Student: The target is sulfiredoxin from Schizosaccharomyces pombe: MTSIHTGSNNNIVELDMSELIRPIPPVLDMNKVNSMMETMTGKTPPASCGLTSEDLEAGELPPVDVLTFKKSGKPYYFAFGGCHRLRAHDEAGRKKVRCKLVNCSPNTLRLYLGASANKFLDSD

The starting antibody Fv is: VH: QVQLVQSGAEVKKPGASVKVSCKASGYTFTRYFIHWVRQAPGQGLEWMGYIFAAILNTKYNEKFRGKATMTSDTSASTAYMELSSLRSDDTAVYYCARSSHFHLSMDYWGQGTTVTVSS VL: DIVMTQSPSTLSASVGDRVTITCKASQDIYNNLAWYQQKPGKAPKLLISDASRLQSGVPSRFSGSGSGTEFTLTISSLQPDDFATYFCQQLAGENFTFGQGTKLEIK

All structures and outcomes here are computed, not measured.

Could you estimate whether H:N57L strengthens, weakens or preserves binding? H:Asn57 hydrogen-bonds to the backbone of Pro23. (H: and L: mark the binder's heavy and light chains, each numbered sequentially; unprefixed residues are the target's.)

Tutor: It weakens it greatly, by this estimate. No reliable pose emerges, so contacts cannot establish why. The start remains the current lead.

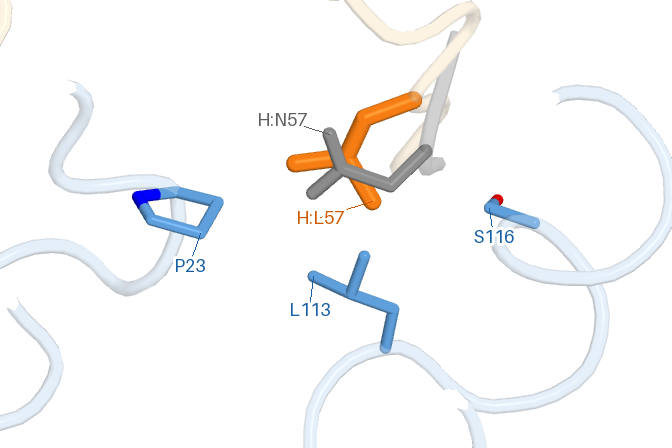
H:N57L with Pro23, Leu113 and Ser116, showing the old side chain in gray, the new in orange and target residues in blue. The close-ups each come from a single predicted structure, whose polar contacts are dashed; the description keeps to bonds found in a majority of the models.

Student: H:Ala54 only grazes Ile21. Does H:A54I strengthen the binder's hold?

Tutor: No, predicted binding stays roughly where it was. Isoleucine packs against Ile21, but H:Ile55 loses Leu113, perhaps offsetting that.

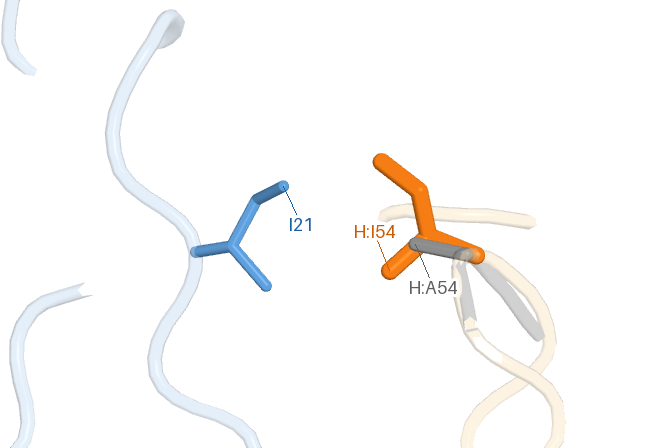
H:A54I beside Ile21.

Student: L:Phe96 rests on Pro25. Any binding benefit from L:F96W?

Tutor: No predicted benefit, no harm. Tryptophan also rests on Pro25, suggesting either aromatic ring serves.

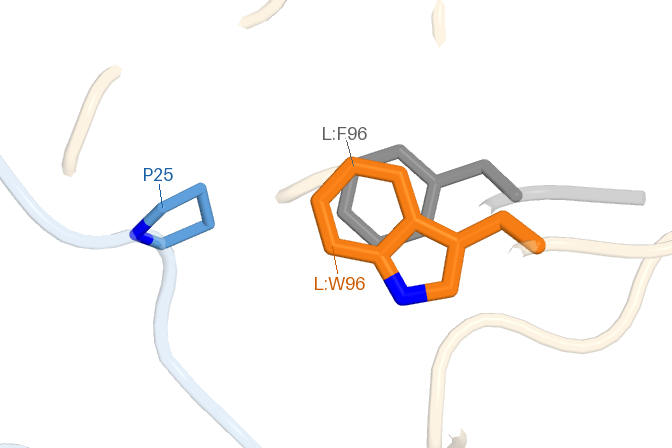
L:F96W beside Pro25.

Student: H:Asn57 bonds to Pro23's backbone, H:His101 packs against Ile21 and Arg22 and bonds to the latter's backbone, and L:Asn31 touches Met30. Do H:N57L, H:H101Q and L:N31S together give the target a stronger partner?

Tutor: Yes, a stronger predicted partner, which becomes the current lead. Leucine lies against Pro23, glutamine keeps the Arg22 bond, and serine skims Leu28 and Met30. No single substitution can take the credit, and the contacts don't explain why H:N57L fares so differently in company.

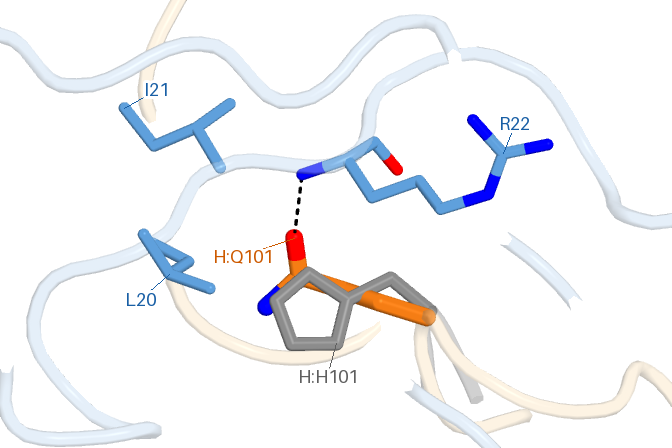
H:H101Q with Leu20, Ile21 and Arg22.

Student: H:Arg31 leans on Ser18. Is H:R31Y likely to hurt the interaction?

Tutor: Yes, it is predicted to hurt slightly. Tyrosine only brushes Ser18, Leu20 and Ile21; a rigid ring may fit this stretch less well than flexible arginine.

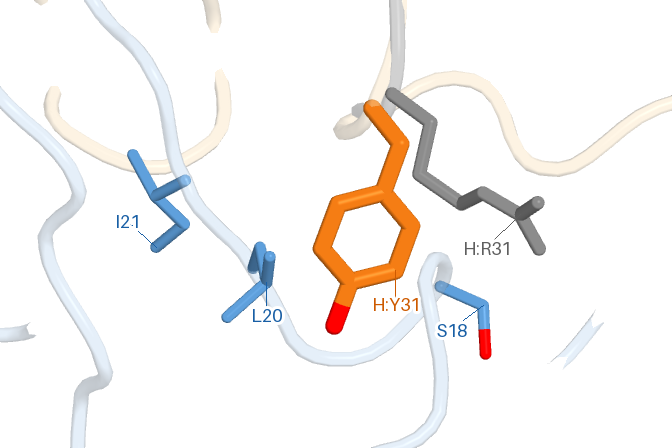
H:R31Y with Ser18, Leu20 and Ile21.

Student: H:Ala54 now grazes Tyr76 and Phe120. Claim: on this background, the H:A54I variant and the current lead bind about equally. True or false?

Tutor: False; the variant is predicted to bind better and becomes the current lead. Isoleucine again reaches Ile21, this time without H:Ile55 losing a contact, while H:Arg31 gains a bond to Glu19's backbone. The value of the extra hydrophobic bulk seems to depend on its surroundings.

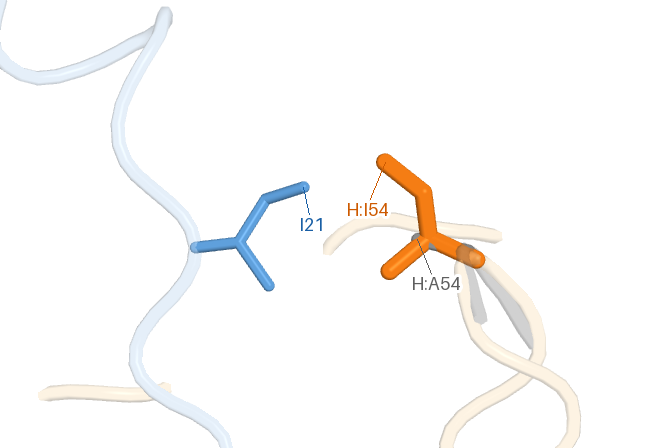
H:A54I beside Ile21.

Student: H:His103 packs against Arg87 and hydrogen-bonds to it. Does H:H103T strengthen, weaken or preserve binding?

Tutor: Preserves it, by this estimate. Threonine makes both interactions, so the ring appears dispensable. The current lead keeps histidine.

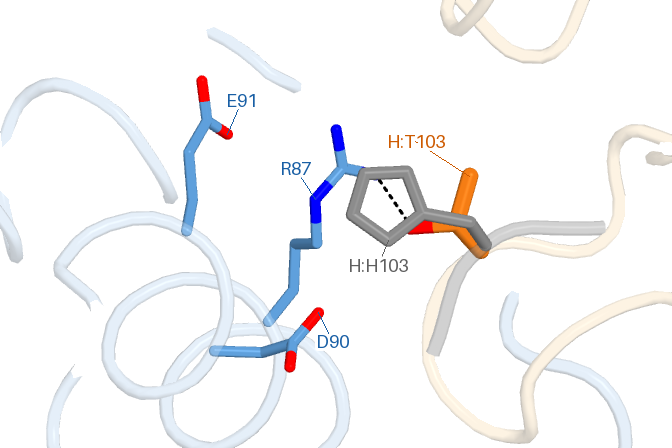
H:H103T with Arg87, Asp90 and Glu91.

Student: Does replacing that same Arg87 partner through H:H103I strengthen the hold?

Tutor: No, predicted binding gets slightly weaker. Isoleucine still meets Arg87, but its side chain cannot hydrogen-bond, which may account for the small cost.

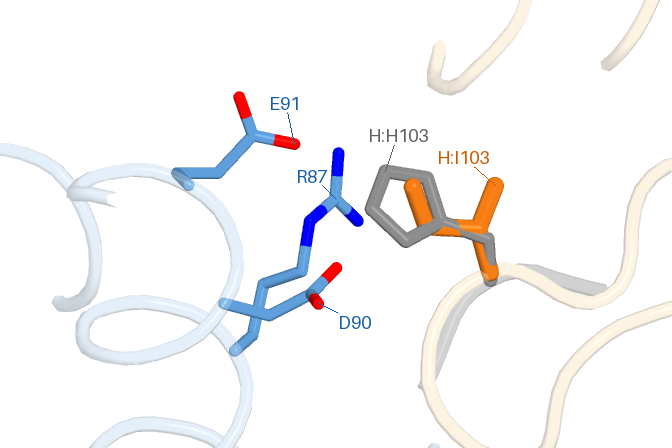
H:H103I with Arg87, Asp90 and Glu91.

Student: H:Phe102 sits against Met17, Leu86 and Asp90. Any benefit from H:F102V?

Tutor: Neither benefit nor harm is predicted. Valine retains only Asp90, suggesting that the ring's longer reach adds little.

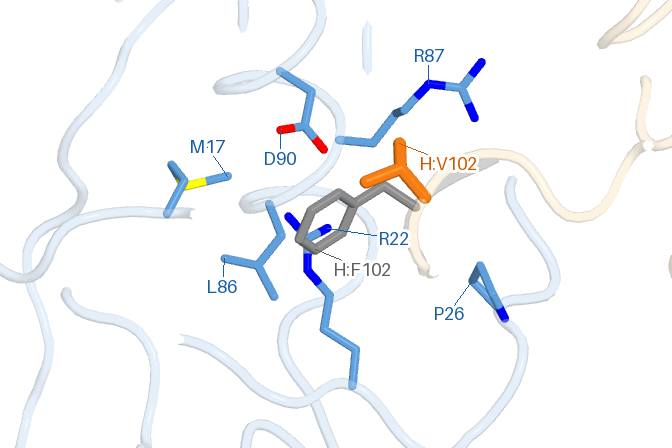
H:F102V with Met17, Leu86, Arg87 and Asp90.

Student: H:Phe33 skims Arg22, Pro23 and Pro25, H:His103 bonds to Arg87, and L:Ala92 grazes Val27. Would H:F33E, H:H103K and L:A92E together make a stronger partner?

Tutor: No, a far weaker one in the prediction. H:Glu33 finds no stable contact, L:Glu92 hardly reaches Val27, and lysine puts positive charge beside Arg87. Packing on Pro23 and Pro25 is also lost elsewhere. Repulsion and poorer proline coverage are plausible causes, but cannot be separated.

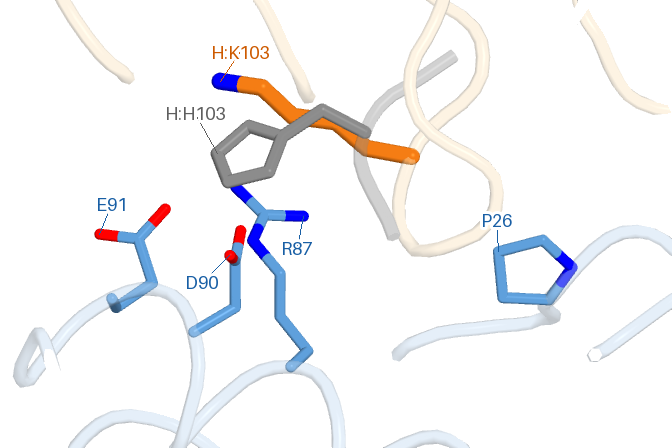
H:H103K with Pro26, Arg87, Asp90 and Glu91.

Student: H:Leu56 lies against Lys119. Is H:L56I likely to hurt?

Tutor: No, the modelled interaction stays about the same. Isoleucine keeps that contact, probably because its size and hydrophobicity are similar.

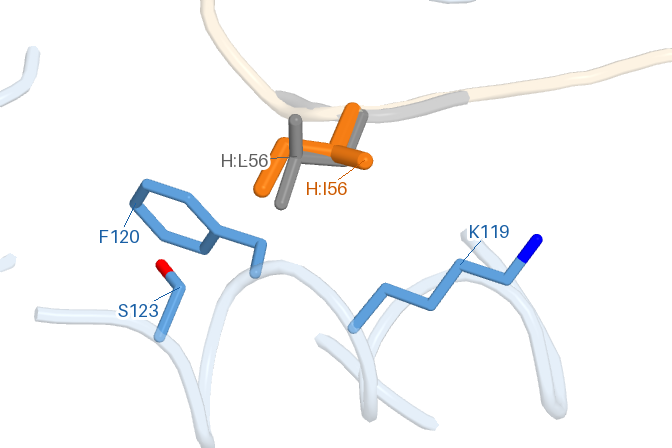
H:L56I with Lys119, Phe120 and Ser123.

Student: H:Gln101 bonds to the backbones of Leu20 and Arg22. Claim: the H:Q101D variant and the current lead bind about equally. True or false?

Tutor: True, about equally, as computed. Aspartate loses the Leu20 bond but keeps the one to Arg22 and packs there too. That bond, shared by histidine, glutamine and aspartate, may be what matters.

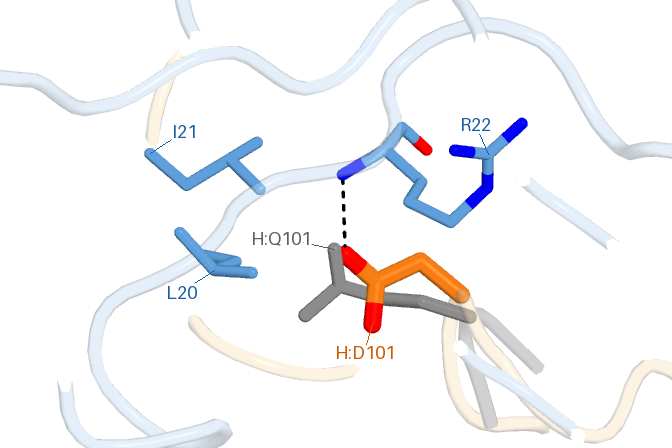
H:Q101D with Leu20, Ile21 and Arg22.

Student: L:Tyr30 rests against Asp29. What is your estimate for L:Y30I: stronger, weaker or unchanged?

Tutor: Stronger, by this estimate, and it joins the current lead. Isoleucine still touches Asp29. Elsewhere, H:Phe102 gains Arg87, and L:Asp50 no longer sits close to the like-charged Glu91, so the benefit may be indirect.

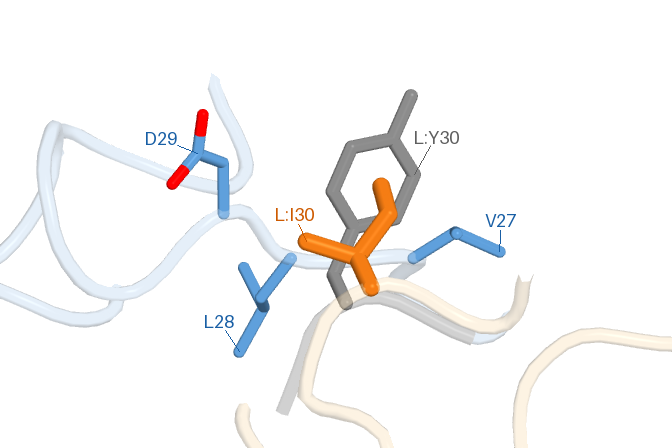
L:Y30I with Val27, Leu28 and Asp29.

Student: H:Leu57 covers Pro23. Does H:L57W strengthen the hold?

Tutor: No, predicted binding gets weaker. Tryptophan reaches Pro23, Leu113 and Ser116 and bonds to Leu113's backbone, but H:Arg31 loses its Leu20 bond and H:Phe102 loses Arg87 and Asp90. Accommodating the large ring may shift the other loops.

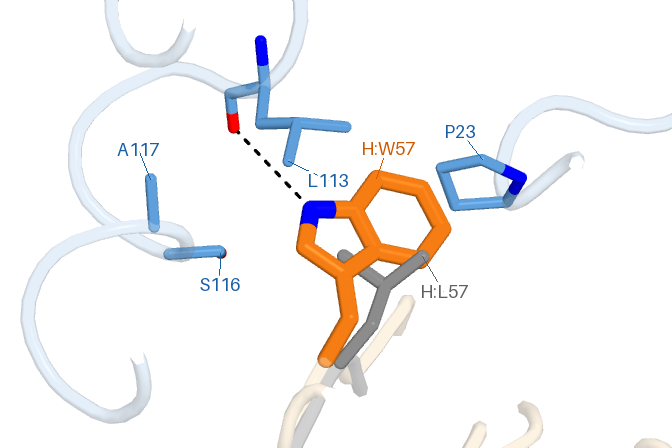
H:L57W with Pro23, Leu113, Ser116 and Ala117.

Student: H:Gln101 bonds to Leu20 and Arg22; H:Phe102 touches Met17, Leu86, Arg87 and Asp90; L:Asn32 meets Val27 and Leu28, bonding to the latter's backbone. Any benefit from combining H:Q101D, H:F102E and L:N32A?

Tutor: None. It's a large predicted liability, with no dependable pose. Since H:Q101D alone is neutral on the preceding lead, suspicion falls on placing glutamate near Asp90, removing the Leu28 bond, or pairing adjacent acids.

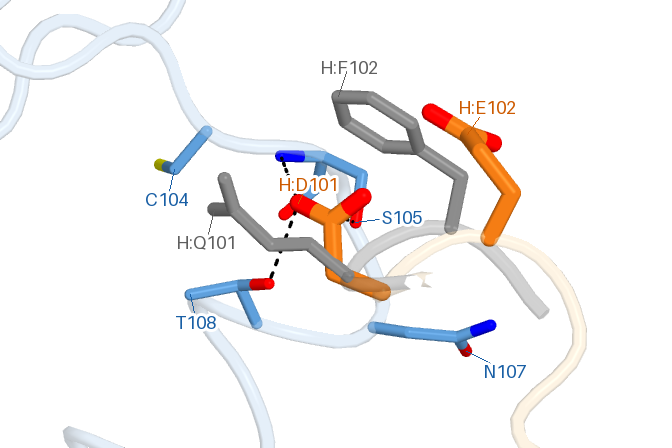
H:Q101D and H:F102E, with the old binder overlaid on the new pose and target residues Cys104, Ser105, Asn107 and Thr108.

Student: H:Leu104 packs against Pro25 and Pro26. Could you check whether H:L104M makes a stronger partner?

Tutor: Yes, a slightly stronger one by prediction, and it becomes the current lead. Methionine touches the same prolines; its flexibility may let it fit them a little better.

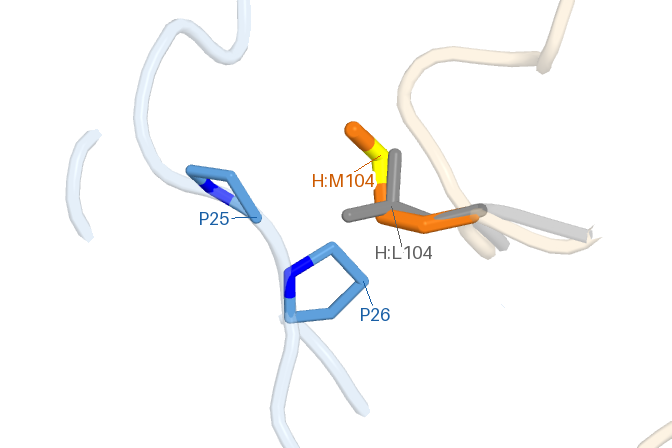
H:L104M with Pro25 and Pro26.

Student: H:Ile54 touches Ile21; H:Ile55 nestles among Ile21, Pro23, Phe78, Leu113 and Phe120; H:Thr58 grazes Ser116 and Lys119. Are H:I54V, H:I55W and H:T58W together likely to hurt?

Tutor: Yes, severely, according to the prediction. Valine sits against Ser116 and Lys119, H:Trp55 merely brushes Lys119, and H:Trp58 has no lasting contact. Tryptophan may be too large for H:Ile55's hydrophobic niche, though no variant tests that alone.

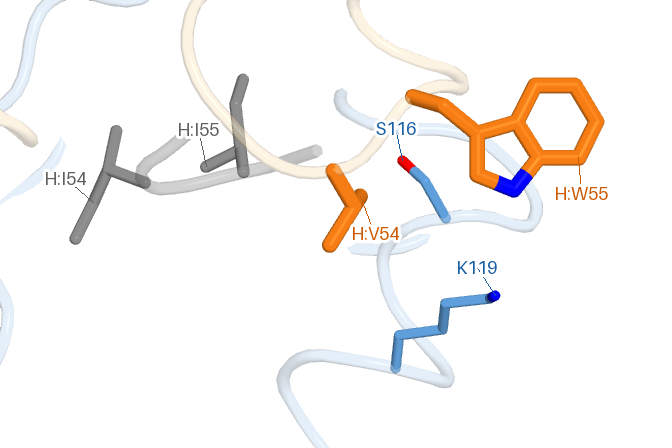
H:I55W and H:I54V with Ser116 and Lys119, the old binder overlaid on the new pose.

Student: H:His103 now simply packs against Arg87. Claim: the H:H103S variant and the current lead bind about equally. True or false?

Tutor: True, as modelled. Serine scarcely reaches Pro26 and Arg87, so close contact here seems optional.

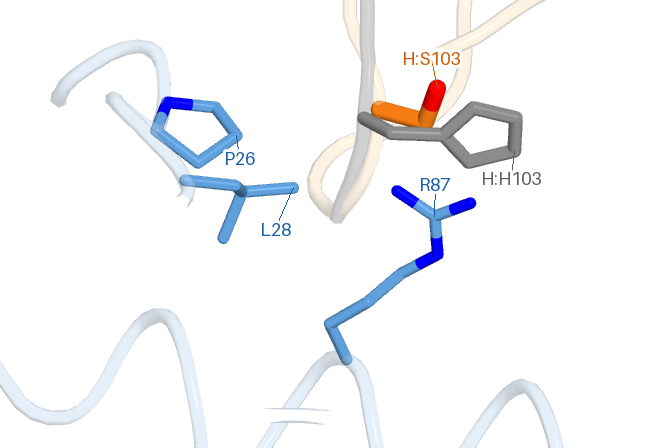
H:H103S with Pro26, Leu28 and Arg87.

Student: Which design ranks best overall?

Tutor: The one carrying H:A54I, H:N57L, H:H101Q, H:L104M, L:Y30I and L:N31S, predicted to bind far better than the start: VH: QVQLVQSGAEVKKPGASVKVSCKASGYTFTRYFIHWVRQAPGQGLEWMGYIFAIILLTKYNEKFRGKATMTSDTSASTAYMELSSLRSDDTAVYYCARSSQFHMSMDYWGQGTTVTVSS VL: DIVMTQSPSTLSASVGDRVTITCKASQDIISNLAWYQQKPGKAPKLLISDASRLQSGVPSRFSGSGSGTEFTLTISSLQPDDFATYFCQQLAGENFTFGQGTKLEIK

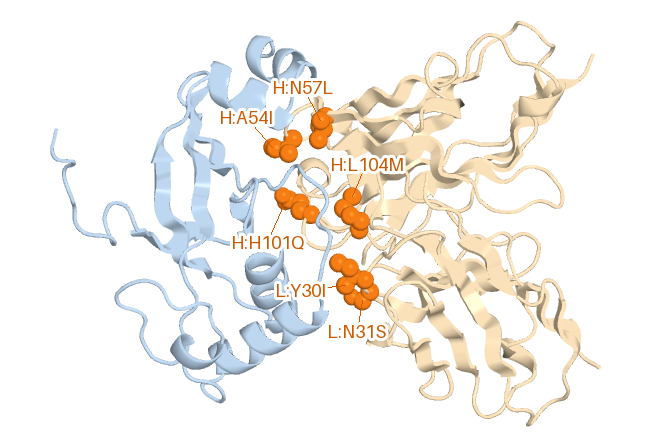
The final complex, with the target pale blue, the binder pale orange and side chains that differ from the start as orange spheres.

Student: What does this target want from a binder?

Tutor: The predictions favor hydrophobic cover for its proline-rich loop. H:Ile54 and H:Phe52 meet Ile21, H:Leu57 and H:Phe33 meet Pro23, and H:Ile55 bridges both to Phe78, Leu113 and Phe120. H:Tyr50, L:Phe96 and H:Met104 gather around Pro25. Context matters at H:54 and H:57, where the same substitution fares differently with different companions.

Around that core, they favor polar side chains that bond to exposed backbone: H:Arg31, L:Asn32, and glutamine or aspartate at H:101. L:Asp50 and L:Arg53 form salt bridges with Arg87 and Glu91, though neither is varied here. Isoleucine is preferred to tyrosine at L:30, while H:102 accepts phenylalanine or valine, and H:103 accepts histidine, threonine or serine.

They disfavor tryptophan at H:57 and, mildly, tyrosine at H:31 and isoleucine at H:103. With less certainty, because those substitutions come in groups, they also argue against crowding H:55, putting an acid at H:33, and placing like charges beside Arg87 or Asp90.